Mutating a nanobody against a RelE/ParE family toxin

The starting design is a 115-residue nanobody set against a type II toxin-antitoxin system RelE/ParE family toxin from Acidobacteriota, possibly a single domain of it. All structures and binding outcomes here are computer predictions, not measurements.

Target: MHELPLTADDHSVHSRGADTELAEAREWYAHQREDLDLEFMQSIDDAFSRIVANPHQYPNVYRSLRRCVVHRFPFAIFYELAVDEVKVIAVFHSRRDPERWKSRG

Starting design: QVQLVESGGGLVQAGGSLRLSCAASGFTSIILAMAWYRQAPGKEREWVAAIMGFVNTTKYADSVKGRFTISRDNAKNTVYLQMNSLKPEDTAVYYCYVLTSSFYWGQGTQVTVSA

A model of the two together, with the target as the first chain:
């Protein structure tokens, strides 16, 4: 029950952030089926459009982190608001260990 | 160095048109969205339109639907706002906004619509 290490702010997390996660997912879907990567990126665009249009619509799920579910794909976008401005922290697969995104916040 | 350069603002009569441009350069992160916001005197800054970074999905505030069109030239990394059927209520400073893993604002360009 207490076996997981407590997270510390790990400065290396920012070098692996949302850009890397999106690129890896896009590449994986590109190898699965024709145009699945495009469908994935459309769902990502739709999720970001909801965040941009109303960034307060999603409640905090952990400290200052908010979560927006990506439709049709098992991903979520984690972001923070700083004076009504969005900072994207991670784009994670839904079944991943929550400690991976909590350590970035 | 990240730069956002807005242009195309000015004075126009009601019913007229203007086209705003925002040239984005110096980004090392993926651009997730590009957007326009506006702020009229004495009012809070409000979102106007957005174009998403991957497949160019567009979204509009209700107050501008049917009159404004956002578009993007990916080769120039430039976003445009075509504003038609302008009303005095559209008078504001218009700001370019770029979302990456962070966020960036332009300096703003004034649009004034006279009755």
């Amino acid at each position: 029950m207490h076996e997981l290490p407590l997270t510390a702010d790990d400065h290396s997390v920012h070098s692996r952030g949302a850009d890397t996660e999106l690129a890896e997912a896009r590449e994986w879907y590109a190898h699965q089926r024709e145009d699945l990567d495009l469908e994935f990126m459309q769902s990502i665009d739709d999720a970001f459009s909801r965040i941009v249009a109303n960034p307060h619509q999603y409640p905090n799920v952990y400290r200052s982190l908010r979560r927006c579910v990506v439709h049709r794909f098992p991903f979520a976008i984690f972001y923070e608001l700083a004076v009504d401005e969005v900072k994207v922290i991670a784009v994670f697969h839904s079944r991943r260990d929550p400690e991976r995104w909590k350590s970035r916040g | 160095q990240v730069q956002l350069v807005e242009s195309g603002g000015g004075l126009v009569q009601a019913g007229g048109s203007l086209r705003l441009s925002c040239a984005a350069s110096g980004f090392t992160s993926i651009i997730l969205a590009m957007a326009w916001y506006r702020q009229a005197p004495g009012k809070e800054r409000e979102w106007v339109a957005a174009i998403m970074g991957f497949v160019n999905t567009t979204k509009y505030a209700d107050s501008v639907k049917g009159r404004f069109t956002i578009s993007r030239d990916n080769a120039k990394n430039t976003v445009y706002l075509q504003m038609n059927s302008l009303k005095p209520e559209d008078t504001a400073v218009y700001y370019c906004y770029v979302l990456t893993s962070s966020f960036y604002w332009g300096q703003g360009t004034q649009v004034t619509v006279s009755a």

Numbering runs sequentially along each chain, with no antibody scheme. The binder's CDR2 loop lies along the target helix bearing Met41, Asp45 and Phe48, while CDR3 meets the strand running from Glu85 to Val88. CDR1 reaches the target's Asp19, Phe48 and Val88, and the framework tryptophans Trp47 and Trp105 touch its Ala53 and Glu85, respectively. Each step mutates the binder and is compared with the baseline, the best design so far.

Step 1. Met52 in CDR2 packs against the target's Asp45, Phe48 and Ser49. Is predicted binding diminished in the Met52 to Leu variant?

Result: Yes, greatly. No reliable pose emerges, and Met52 stays. Both residues are hydrophobic, so the branched leucine may simply fit this helix less well than the slender, flexible methionine.

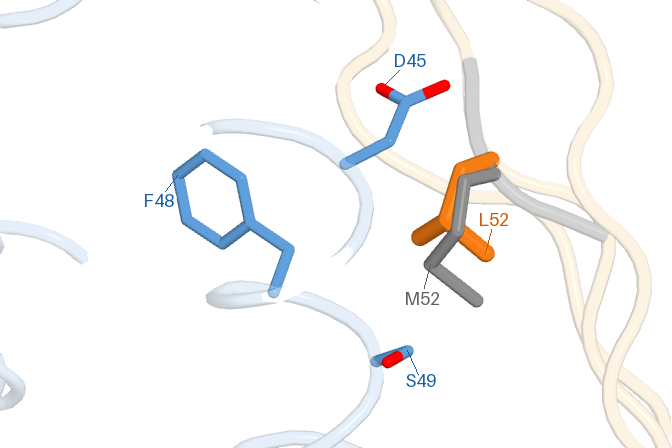
Met52 to Leu beside the target's Asp45, Phe48 and Ser49, with the old side chain gray, the new one orange and target residues blue. Dashes in these pictures mark polar contacts in a single prediction; the text counts only contacts that most of the models share.

Step 2. Phe54 in CDR2 touches the target's Leu22, Met41, Ile44 and Asp45, and its backbone hydrogen-bonds to Asp45. Does Phe54 to Val reduce the predicted affinity?

Result: Yes, it reduces it sharply. The variant cannot be placed with confidence and is dropped. Valine is probably too short to fill this largely hydrophobic patch.

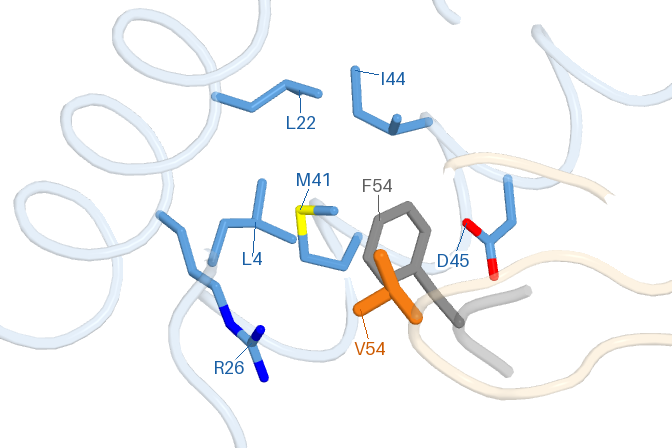
Phe54 to Val near the target's Leu22, Met41, Ile44 and Asp45.

Step 3. Leu99 in CDR3 rests on the target's Val86. After Leu99 to Val, is the design predicted to be a worse binder than the baseline?

Result: Yes, it binds far worse in the model, with no dependable pose. Leu99 is kept. A shorter side chain that branches next to the backbone may fail to reach the target strand.

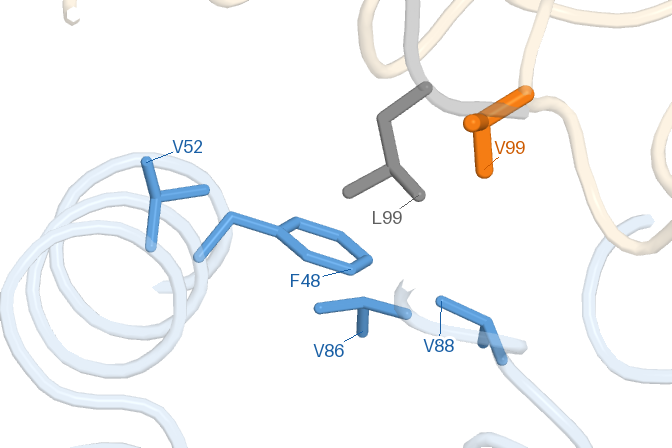
Leu99 to Val near the target's Phe48, Val52, Val86 and Val88.

Step 4. Phe54 lies against the target's Leu22, Met41, Ile44 and Asp45. Does Phe54 to Leu weaken the modelled interaction?

Result: No, the interaction tightens, and this variant becomes the baseline. Leu54 gives up Leu22 but keeps the other contacts, including the backbone hydrogen bond. The binder's Val55 now also touches Met41, and its Thr57 hydrogen-bonds to Asp45. Leucine plausibly reaches further than valine while letting the loop settle closer than phenylalanine does.

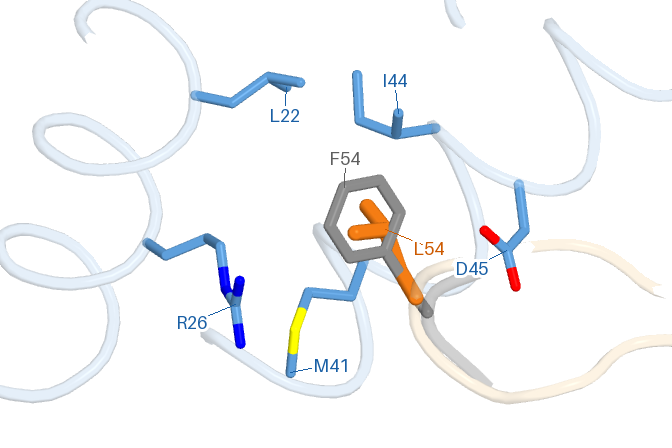
Phe54 to Leu with the target's Leu22, Met41, Ile44 and Asp45.

Step 5. In this baseline, Leu99 contacts the target's Phe48 and Val86. Is the Leu99 to Asp variant predicted to be a stronger or weaker binder?

Result: Much weaker in the model, which finds no convincing pose, so the mutation is discarded. Burying a carboxylate against nonpolar side chains would strip away its water without supplying a partner.

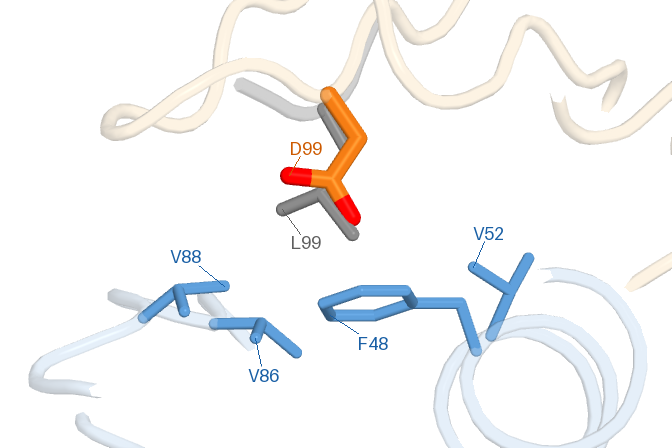
Leu99 to Asp, laid onto the earlier design's pose, near the target's Phe48, Val86 and Val88.

Step 6. Leu32 in CDR1 now touches the target's Phe48. Is predicted binding diminished in the Leu32 to Tyr variant?

Result: No, it is essentially undiminished, and the baseline stands. Tyr32 packs against Leu22, Phe48 and Val88 and hydrogen-bonds to Asp19, including its backbone. The binder's Leu54 also reaches Leu22. There is evidently room for a ring, but the contacts do not explain why it brings no gain.

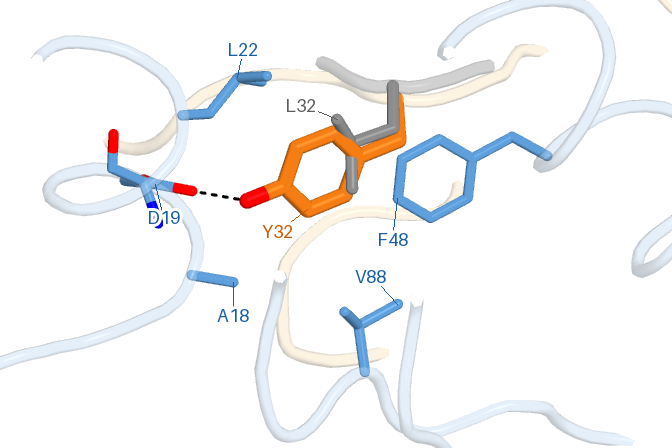
Leu32 to Tyr with the target's Asp19, Leu22, Phe48 and Val88.

Step 7. Val55 in CDR2 sits against the target's Met41, Gln42 and Asp45, with a backbone hydrogen bond to Asp45. Does Val55 to Tyr reduce the predicted affinity?

Result: Yes, severely. The complex has no trustworthy arrangement, and Val55 remains. The large ring may crowd the helix and disturb the loop's hold on Asp45.

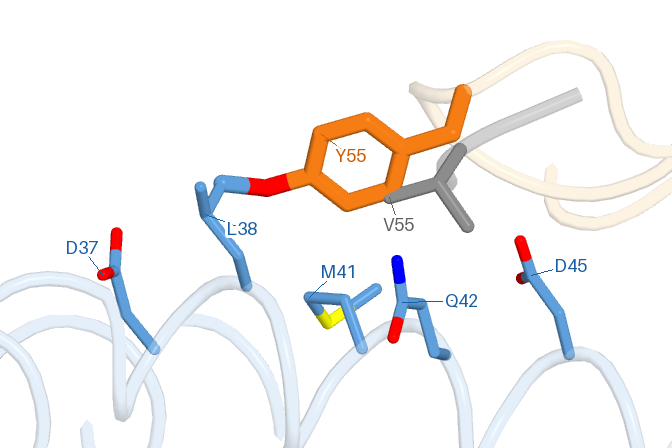
Val55 to Tyr near the target's Leu38, Met41, Gln42 and Asp45.

Step 8. Ser101 in CDR3 forms a backbone-to-backbone hydrogen bond with the target's Val88. Is the design expected to be a worse binder after Ser101 to Thr?

Result: No, it is expected to bind about the same, and serine is retained. Thr101 keeps the bond, and the binder's Ser29 gains one to Asp19. A main-chain contact is probably indifferent to an added methyl group.

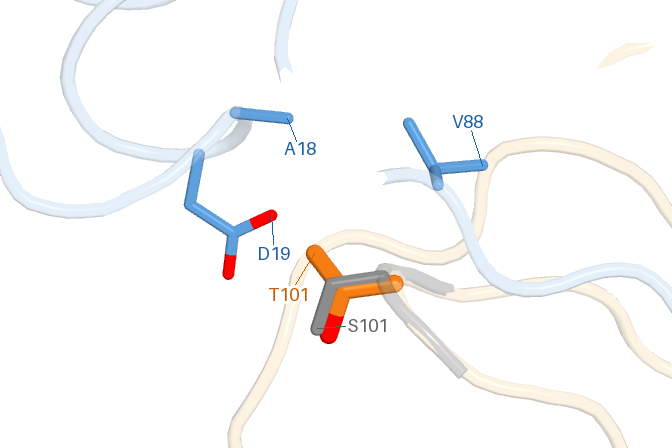
Ser101 to Thr with the target's Ala18, Asp19 and Val88.

Step 9. Leu54 packs against the target's Met41, Ile44 and Asp45 and bonds to Asp45 through its backbone. Does Leu54 to Arg weaken the modelled interaction?

Result: Yes, it weakens it drastically, leaving no credible pose, and Leu54 stays. Although Asp45 is acidic, a positive charge probably sits badly against Met41 and Ile44, and the target's nearby Arg26 may repel it.

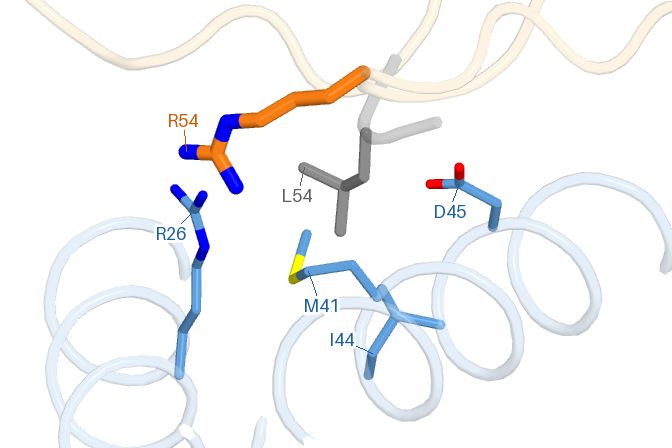
Leu54 to Arg near the target's Arg26, Met41, Ile44 and Asp45.

Step 10. With Leu54 still on the target's Met41, Ile44 and Asp45, is the Leu54 to Lys variant predicted to be stronger or weaker than the baseline?

Result: Far weaker, by prediction. It too cannot be positioned reliably and is set aside. Taken together, the variants suggest that this site needs an uncharged, hydrophobic side chain longer than valine.

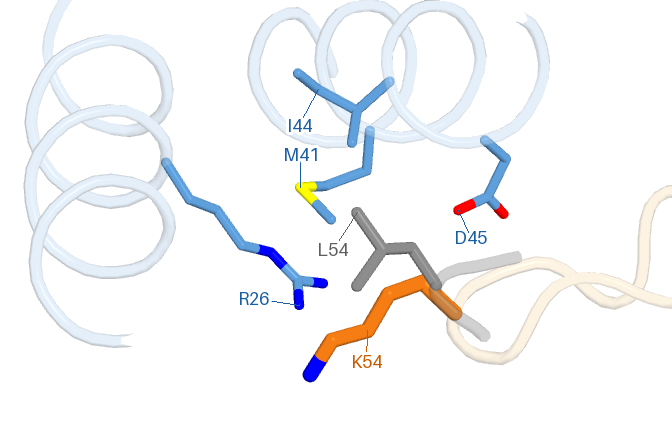
Leu54 to Lys near the target's Arg26, Met41, Ile44 and Asp45.

Step 11. Phe103 in CDR3 leans on the target's Glu85 and Val86. Is predicted binding diminished in the Phe103 to Ser variant?

Result: No, it is greatly enhanced, and this becomes the baseline. Ser103 still touches Glu85, and now hydrogen-bonds to the backbone of Val86 through both its own backbone and its side chain. Removing the ring likely lets CDR3 draw up to the strand, where a small hydroxyl can satisfy an exposed main-chain group.

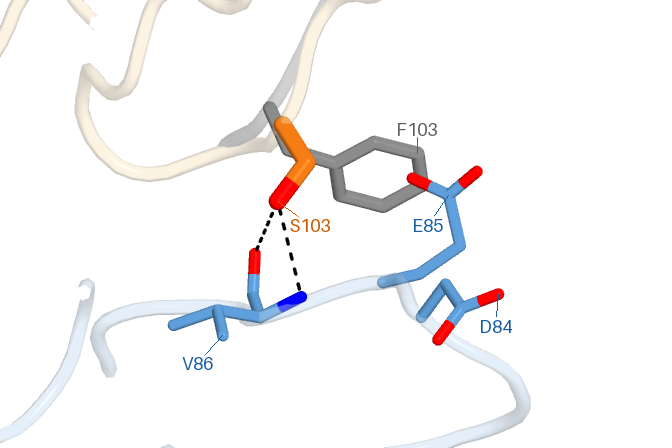
Phe103 to Ser with the target's Asp84, Glu85 and Val86.

Step 12. Leu99 now lies against the target's Phe48, Val86 and Val88. In this new setting, does Leu99 to Asp reduce the predicted affinity?

Result: Yes, it again reduces it steeply, with no well-defined pose, and is rejected. The added hydrogen bonds at position 103 apparently cannot offset a charge in this hydrophobic cluster.

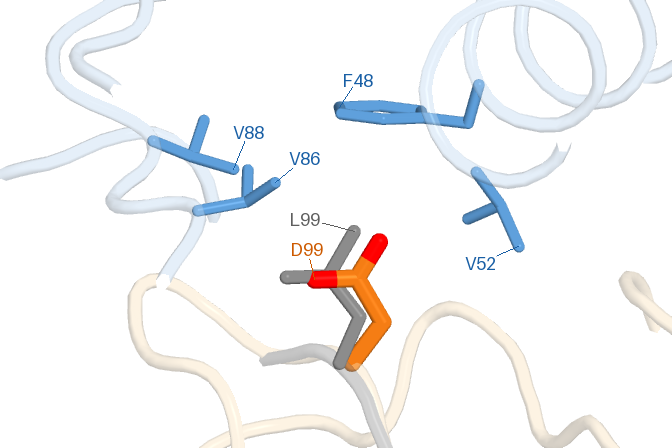
Leu99 to Asp, laid onto the earlier design's pose, beside the target's Phe48, Val86 and Val88.

Step 13. Leu32 still contacts the target's Phe48. After Leu32 to Phe, is the design predicted to be a worse binder than the baseline?

Result: No, it binds about the same in the model, so leucine stays. Phe32 spreads over Leu22, Phe48 and Val88. As with tyrosine, wider contact brings no clear benefit, suggesting that leucine already supplies what this position needs.

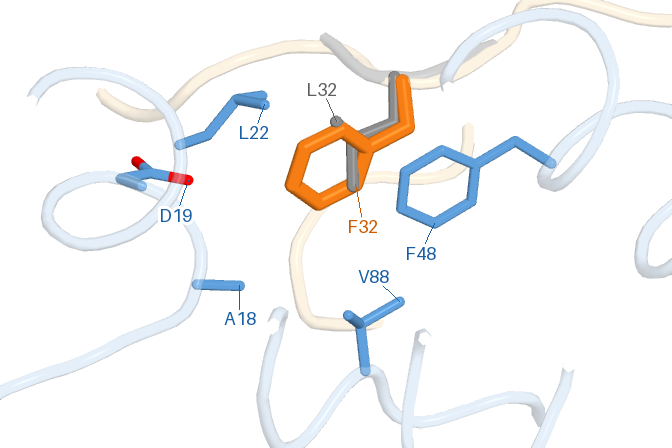
Leu32 to Phe with the target's Leu22, Phe48 and Val88.

Step 14. Leu99 bridges the target's Phe48, Val86 and Val88. Does Leu99 to Ile weaken the modelled interaction?

Result: Yes, it weakens it, and Leu99 is kept. Ile99 touches only Val86. The binder's Tyr97 gains a hydrogen bond to the Val86 backbone, but Lys59 loses its salt bridge to Asp46, Leu54 its packing on Asp45, and Ser103 its packing on Glu85. Isoleucine, like valine, branches next to the backbone, so shape seems to matter here as well as hydrophobicity.

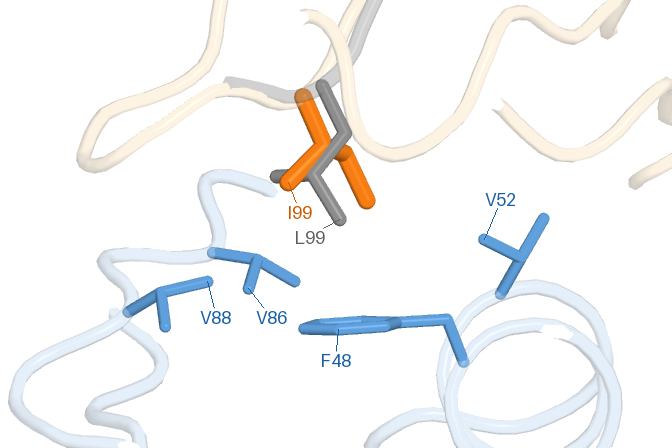
Leu99 to Ile with the target's Phe48, Val86 and Val88.

Step 15. Tyr97 in CDR3 only grazes the target's Val52 and Val86. Is the Tyr97 to Met variant predicted to be a stronger or weaker binder?

Result: Neither; it is modelled as about on par and is not carried forward. Met97 packs against Val52, while the binder's Tyr37 stops doing so and Ser103 loses its packing on Glu85. The gain and losses may roughly cancel.

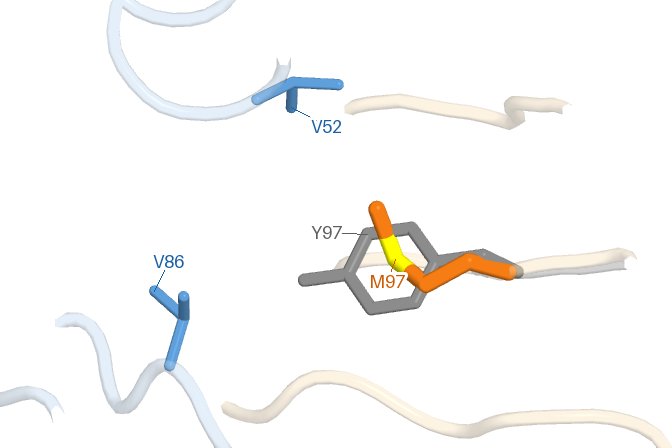
Tyr97 to Met with the target's Val52 and Val86.

Step 16. Asn56 in CDR2 hydrogen-bonds through its backbone to the target's Asp45. Is predicted binding diminished in the Asn56 to Tyr variant?

Result: No, it is about unchanged, and Asn56 remains. Tyr56 preserves the bond, although the binder's Thr57 loses its hydrogen bond and packing with Asp45. Position 56 seems to contribute mainly through its backbone.

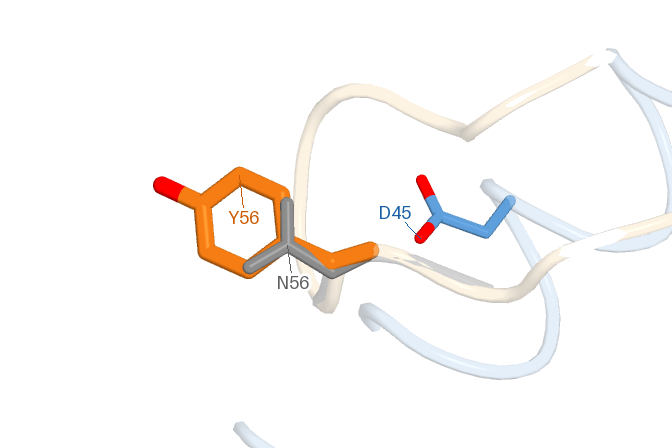
Asn56 to Tyr beside the target's Asp45.

The best design overall carries Phe54 to Leu and Phe103 to Ser. It has a confidently modelled interface and is predicted to bind far better than the starting design.

Final design: QVQLVESGGGLVQAGGSLRLSCAASGFTSIILAMAWYRQAPGKEREWVAAIMGLVNTTKYADSVKGRFTISRDNAKNTVYLQMNSLKPEDTAVYYCYVLTSSSYWGQGTQVTVSA

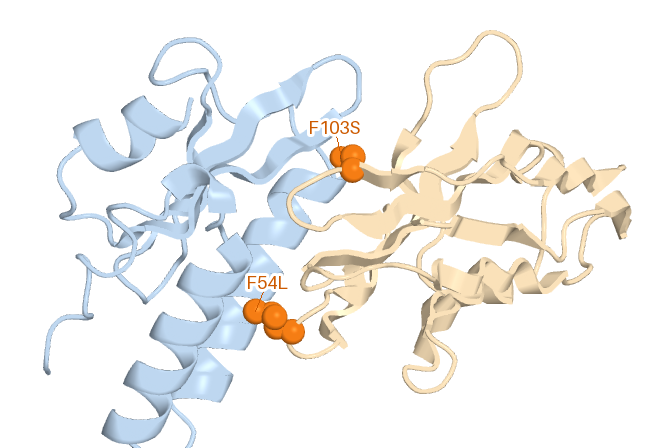
The whole final complex, with the target pale blue, the binder pale orange and the side chains that differ from the start as orange spheres.

The predictions favor a binder that holds both the target's helix and its neighbouring strand. On the helix, they favor flexible methionine at binder position 52, leucine at 54 against Met41 and Ile44, and compact valine at 55. The backbone of positions 54 to 56 hydrogen-bonds to the target's Asp45, and the binder's Lys59 pairs with Asp46. On the strand, they favor leucine at 99, spanning the target's Phe48, Val86 and Val88, and a small polar serine at 103, which bonds to the Val86 backbone while position 101 pairs with that of Val88.

Binder positions 32, 56, 97 and 101 tolerate the replacements tried, without predicted gain. The models argue against positive charge at 54, negative charge at 99, valine at either, isoleucine at 99, leucine at 52, and a bulky ring at 55 or 103.